# A helical minibinder against a UPF0236 family protein

The target was a UPF0236 family transposase-like protein from *Senegalimassilia anaerobia*, possibly a single domain of it. Its binding site was a largely helical, hydrophobic surface bordered by loops and charged side chains.

Target sequence: MADSIIMERVADAATECFCAELVKTEDLGAFEALVAAAMRKIAAGVLRRCIERFDAELVGNMPRGWSVHERAVRTLVTLVGGIAFVRTVFRDEFGRRRALADELLGIPPRARVSPGRS

Starting binder, 71 residues with two helices at the interface: QDIVYEALRALLQAYILLARFIRRFYRQGKISRRRMRKMIRRLSRYFLALVRFLIRIDRVRRRLRRRRRRR

Co-folded model of the target and the binder:
Amino acid sequence: MADSIIMERVADAATECFCAELVKTEDLGAFEALVAAAMRKIAAGVLRRCIERFDAELVGNMPRGWSVHERAVRTLVTLVGGIAFVRTVFRDEFGRRRALADELLGIPPRARVSPGRS
Amino acid sequence: QDIVYEALRALLQAYILLARFIRRFYRQGKISRRRMRKMIRRLSRYFLALVRFLIRIDRVRRRLRRRRRRR
């Protein structure tokens, strides 16, 4: 009931805050940086909530013989910046730990990332 | 209950508002037409990347819903 209203209101409020700052900006470089930051911030918040609700659906439809091992933060580096979200690490029927949300979304397993080597 | 649709709507509303603000800045003479187009192009690229991600989530959710209907 209120979930869609809450997500929309968060996006609107954040956008209005950034628009107010943009009106005050007299420097072109700062203006461009603020626009990029606004989209990044709003996108991160909306995507985090969407992924977390998606993960809740996965828990509610967990495969037979699976159990919840833990809930853990995953961070992704995306085109719009880094996003962080909490999702479930399951234990499958063989006792192996599986981040089902990551697998279904095509996110590779956790690995160290060196900024200068990719 | 349609988390993908609500996320897309929220992002689209933010995109439209930011694009309108950029165009207003151009009308006020604060940025050039070339700069305005460049900024809108960048904003559009960000939005399209987000849409692609949401489409992937939607595809997975549709598979899960089909499995639930067969139970």

All structures were predicted, and every verdict on binding was computed from their interfaces rather than measured. Each mutant of the binder was made from, and compared with, the parent sequence, meaning the best design up to that point.

## The hydrophobic core and its charged rim

Carrying alanine in place of Arg9, arginine in place of Met39 and alanine in place of Val60, the modelled complex appeared less stable than the parent's. Arg9 had formed a salt bridge with target Glu8, Met39 had rested against target Phe31, Glu32 and Val35, and Val60 against target Phe54 and Leu104. The mutant could not be placed reliably, and no single mutation could be blamed.

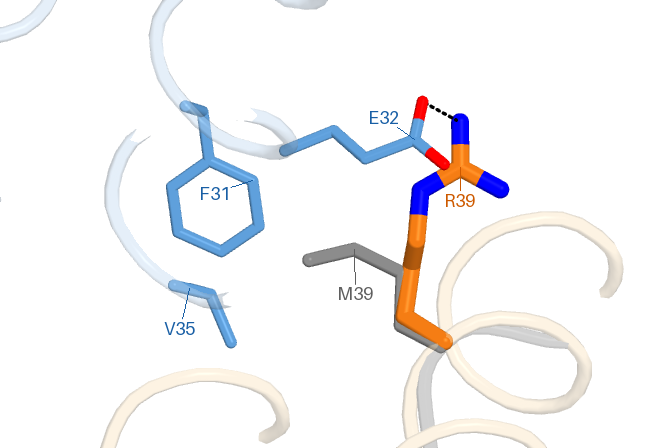
Arginine in place of Met39 beside target Phe31, Glu32 and Val35, with the old side chain gray, the new one orange and target residues blue. These views use one predicted model apiece and draw its polar contacts as dashes; the text goes by what most predictions agree on, which may be fewer bonds.

The predicted outcome of alanine in place of Arg9, glutamine in place of Arg35 and isoleucine in place of Val60 was a loss of binding. The arginines had paired with target Glu8 and Glu32. Losing those charges may have mattered more than enlarging Val60, but the mutant's position was uncertain.

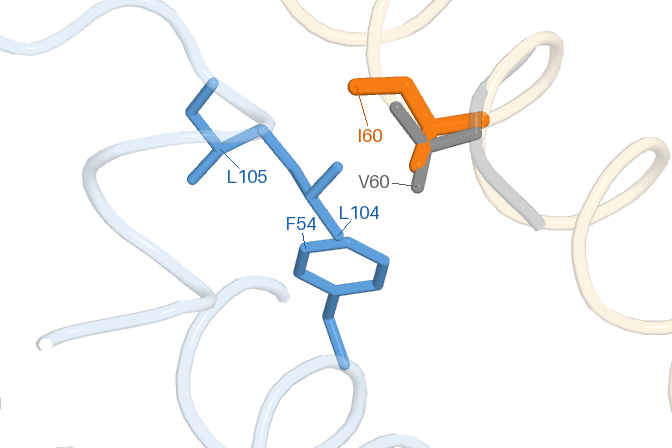
Isoleucine in place of Val60, near target Phe54, Leu104 and Leu105.

Introduced alone into the first helix, phenylalanine in place of Leu18 severely compromised the predicted affinity. Leucine had fitted against target Ala38 and Met39, and no dependable binding mode survived its replacement. A rigid aromatic ring was probably too bulky there.

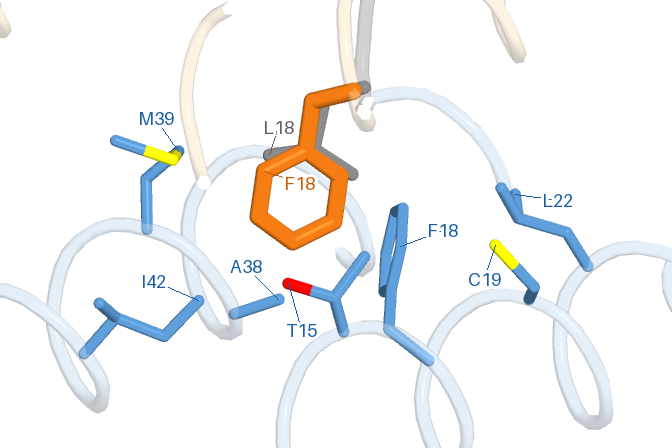
Phenylalanine in place of Leu18, among target residues including Ala38, Met39 and Ile42.

With threonine in place of Ala49 and serine in place of Arg56, the computed complex looked less stable. Threonine, like alanine, only grazed target Leu79. Arg56 had lain along target Leu105 and hydrogen-bonded to its backbone, which serine seemed too short to do. Elsewhere, binder Leu11 lost target Ala43, and binder Ile22 took over from Phe21 against target Phe31.

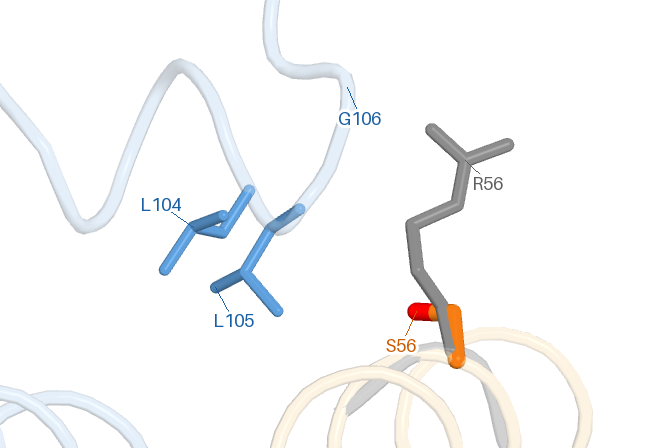
Serine in place of Arg56, beside target Leu104, Leu105 and Gly106.

Aspartate in place of Leu17 with tryptophan in place of Leu50 resulted in a loss of predicted binding. Leu17 had contacted target Thr15 and Cys19, and Leu50 target Ala43, Leu47 and Val80. A partly buried charge or an oversized ring could have been responsible, though the model was too uncertain to show either.

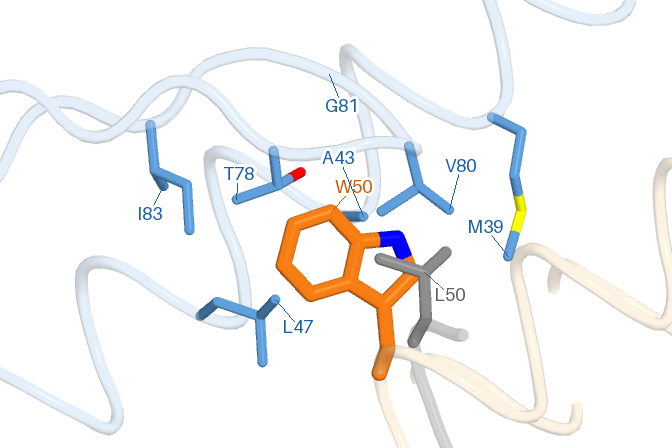
Tryptophan in place of Leu50, among target residues including Ala43, Leu47 and Val80.

## Around target Phe54 and Asn61

Glutamate in place of Arg61, in the second helix, compromised the expected affinity. Arginine had leaned on target Phe54 while forming a salt bridge with target Glu57. The reversal presumably turned attraction into repulsion, although no trustworthy arrangement emerged. The starting design remained the parent sequence.

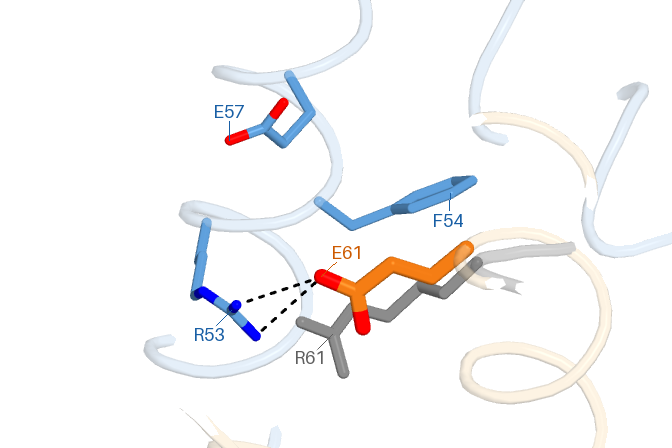
Glutamate in place of Arg61, near target Arg53, Phe54 and Glu57.

Carrying phenylalanine in place of Ile3 and serine in place of Leu17, the modelled complex appeared more stable. Phe3 kept isoleucine's contacts with target Cys50, Arg53 and Phe54 and also reached Glu57. Ser17 merely brushed target Thr15, while binder Leu11 and Phe21 lost target Ala43 and Phe31, respectively. The ring's wider reach may have outweighed these losses, but neither mutation was tested alone. Both entered the parent sequence.

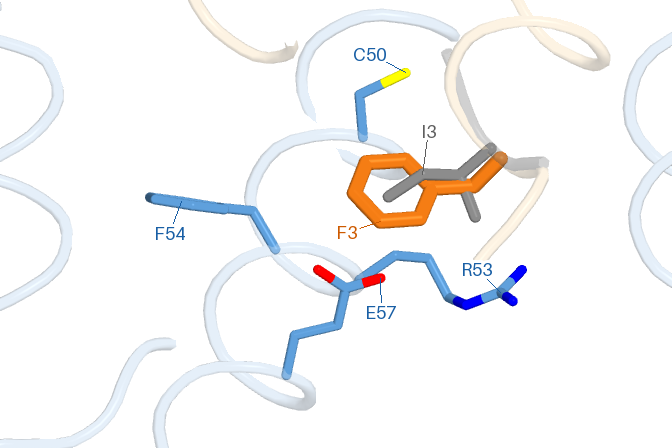
Phenylalanine in place of Ile3, with target Cys50, Arg53, Phe54 and Glu57.

The computed outcome of leucine in place of Arg68, near the binder's C-terminus, was a large loss of binding. Arginine had rested on target Asn61, a polar neighbour that may suit leucine poorly. That modest contact did not explain so large an effect, and the mutant had no reliable placement.

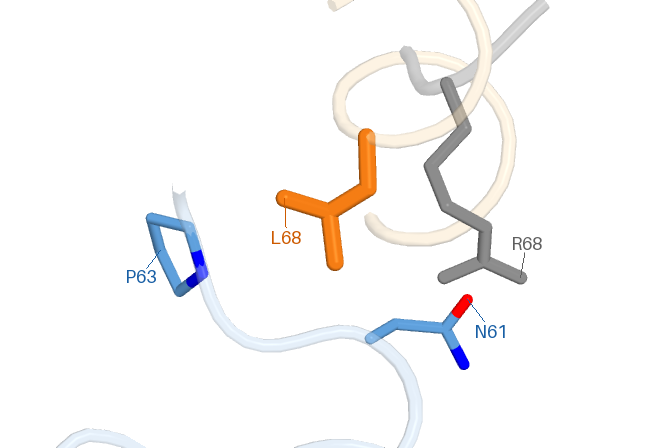
Leucine in place of Arg68, near target Asn61 and Pro63.

## Around target Phe31

Introduced late in the first helix, tyrosine in place of Phe25 improved the predicted affinity. Phenylalanine had made no steady target contact in this parent. Tyrosine lay against target Phe31 and hydrogen-bonded to the backbone of target Thr25, suggesting that its hydroxyl anchored the ring. Binder Tyr46 also gained target Leu79. The mutation was kept.

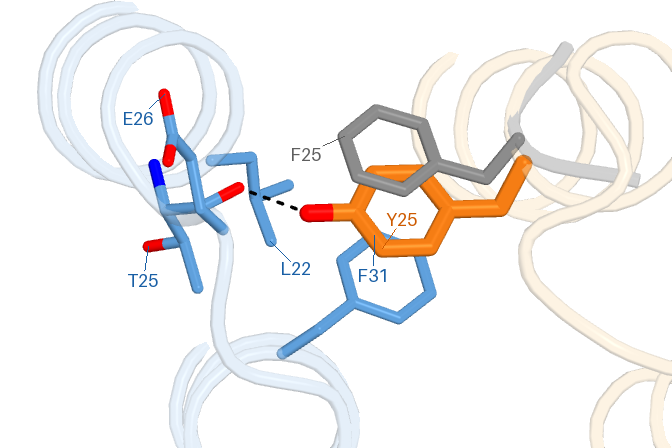
Tyrosine in place of Phe25 near target Leu22, Thr25, Glu26 and Phe31, with the old binder laid onto the new pose.

With aspartate in place of Phe21 and leucine in place of Tyr46, the predicted complex appeared far less stable. Phe21 had covered target Cys19, Leu22 and Val23, and Tyr46 target Met39, Leu79 and Val80. The new geometry was unresolved, but a charge on one nonpolar patch and reduced coverage of the other were both plausible costs.

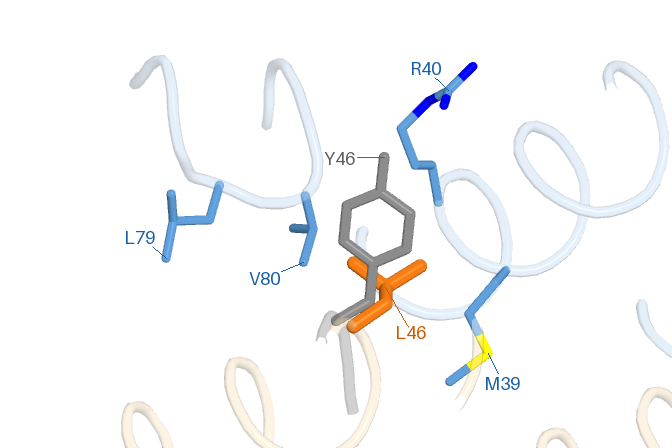
Leucine in place of Tyr46, with target Met39, Arg40, Leu79 and Val80.

Tyrosine in place of Phe3, glutamate in place of Lys30 and lysine in place of Met39 brought a large loss of computed binding. Tyr3 gave up target Phe54 and Glu57, and Lys39 gave up target Glu32 and Val35, while loop position 30 still only skimmed target Leu28. The binder shifted, separating its Leu50 from target Leu47 and breaking its Arg61 salt bridge. Added polarity at two packed positions may have displaced it.

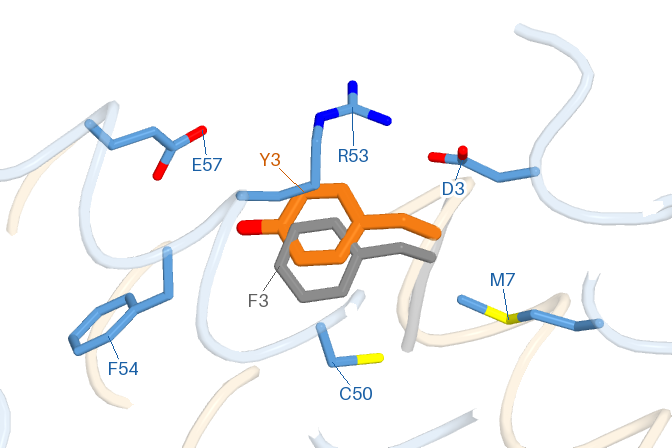
Tyrosine in place of Phe3, among target residues including Cys50, Arg53, Phe54 and Glu57.

On its own, valine in place of Phe21 greatly improved the predicted affinity. Valine retained target Cys19 and Val23 and exchanged Leu22 for Phe31. Binder Leu11, Arg24 and Tyr25 gained target Ala43, Val23 and Leu28, respectively, although binder Ile31 lost target Leu28 and binder Leu54 lost target Cys50. A smaller side chain that stayed nonpolar apparently let the first helix settle better. This mutant became the parent sequence.

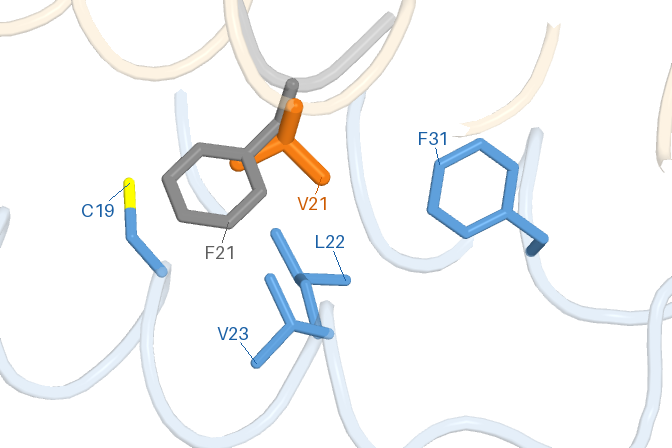
Valine in place of Phe21, with target Cys19, Leu22, Val23 and Phe31.

## The target's central helix and its flanks

Carrying arginine in place of Ala7, aspartate in place of Arg42 and glutamine in place of Leu50, the modelled complex appeared far less stable. Ala7 had sat just within reach of target Met7, Val46 and Cys50, where arginine might not fit, and glutamine brought polarity to a hydrophobic patch. Arg42 had touched target Ala36 close to target Arg40, and any relief of that repulsion was insufficient. No convincing binding mode was found.

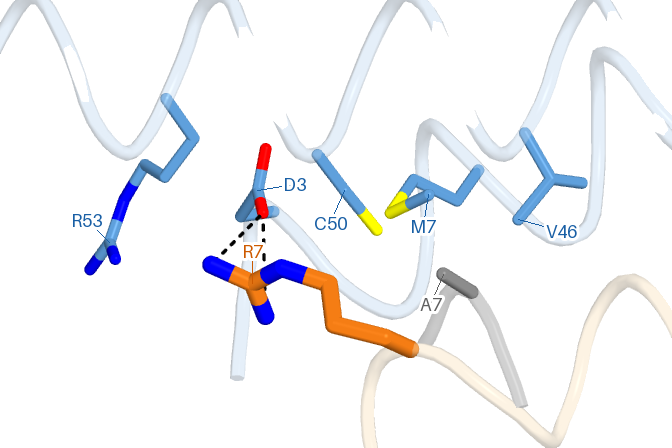
Arginine in place of Ala7, among target residues including Met7, Val46 and Cys50.

The predicted outcome of aspartate in place of Glu6, phenylalanine in place of Ala49 and alanine in place of Leu50 was a gain in binding. Asp6 hydrogen-bonded to target Ser4, though it stayed near the like charge of target Glu8. Phe49 spread across target Leu47, Thr78, Leu79 and Val80, while Ala50 retained only Leu47. Binder Phe47 gained target Met39, binder Leu54 and Ile57 gained target Cys50, and binder Ala10 lost target Glu8. Shrinking position 50 may have made room for the neighbouring ring, but the contributions were not separated. All three were carried forward.

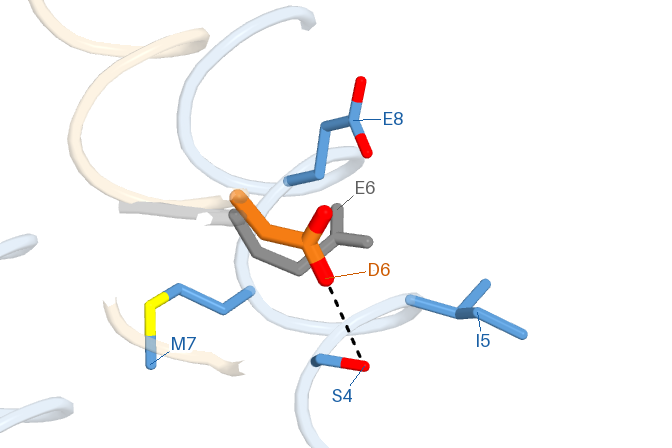
Aspartate in place of Glu6, with target Ser4, Ile5, Met7 and Glu8.

Introduced into the second helix, methionine in place of Phe53 roughly conserved the expected affinity. It held target Leu47 but lost Ile51 and Leu76, while binder Leu11 traded target Val46 for Met39. A flexible hydrophobic chain seemed adequate here, but the parent sequence kept phenylalanine.

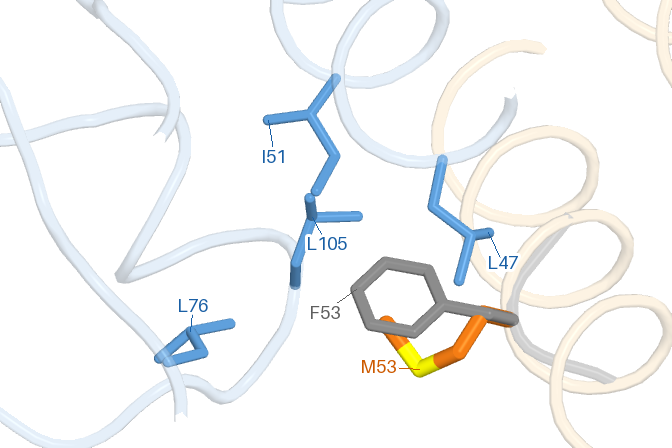
Methionine in place of Phe53, with target Leu47, Ile51, Leu76 and Leu105.

With arginine in place of Leu11, phenylalanine in place of Leu18 and isoleucine in place of Val60, the computed complex looked far less stable. Leu11 had nestled against target Ala43 and Val46, an unlikely home for a charge, and phenylalanine at binder position 18 had already been costly alone. The mutant's placement was doubtful, and isoleucine's effect beside target Phe54 and Leu104 remained unknown.

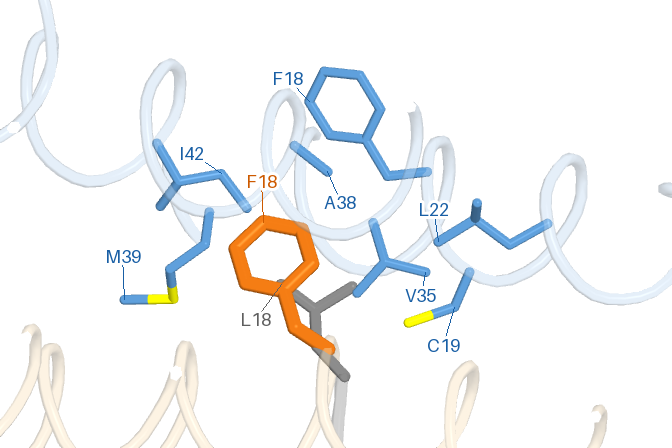
Phenylalanine in place of Leu18 near target Ala38, Met39 and Ile42, with the mutant laid onto the earlier design's pose.

## The whole interface

The best design had this sequence: QDFVYDALRALLQAYISLARVIRRYYRQGKISRRRMRKMIRRLSRYFLFAVRFLIRIDRVRRRLRRRRRRR

It differed from the start by Phe3, Asp6, Ser17, Val21, Tyr25, Phe49 and Ala50. Its interface was modelled with confidence, and its predicted binding was far better than the starting design's.

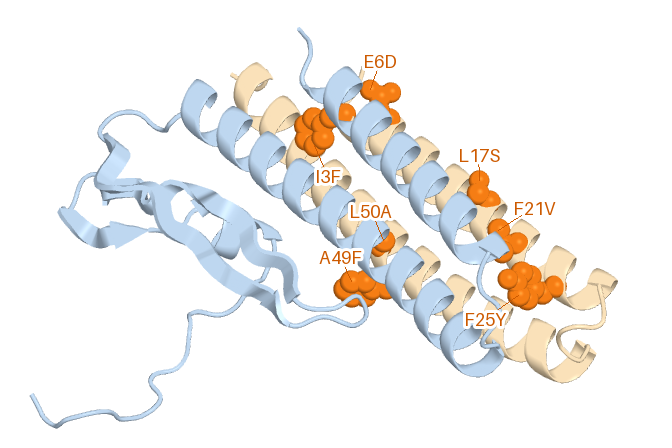
The final complex, with the target pale blue, the binder pale orange and side chains that differ from the start as orange spheres.

The predictions favored a hydrophobic binder face with carefully sized side chains. On the first helix, that meant phenylalanine at 3, alanine at 7, leucines at 11 and 18, compact valine at 21, and tyrosine at 25 to bond with the target backbone. Only those last two were isolated as gains. On the second helix, it meant Met39, Tyr46, a ring at 49 beside a small residue at 50, and phenylalanine or methionine at 53. At the rim, the models preferred binder Arg61 opposite target Glu57 and binder Arg68 beside target Asn61, with less direct support for arginines at 9, 35 and 56.

The predictions disfavored phenylalanine at binder position 18, glutamate at 61 and leucine at 68. Combined mutants also argued, less conclusively, against charges at 7, 11, 17, 21 and 39, and against tryptophan or glutamine at 50.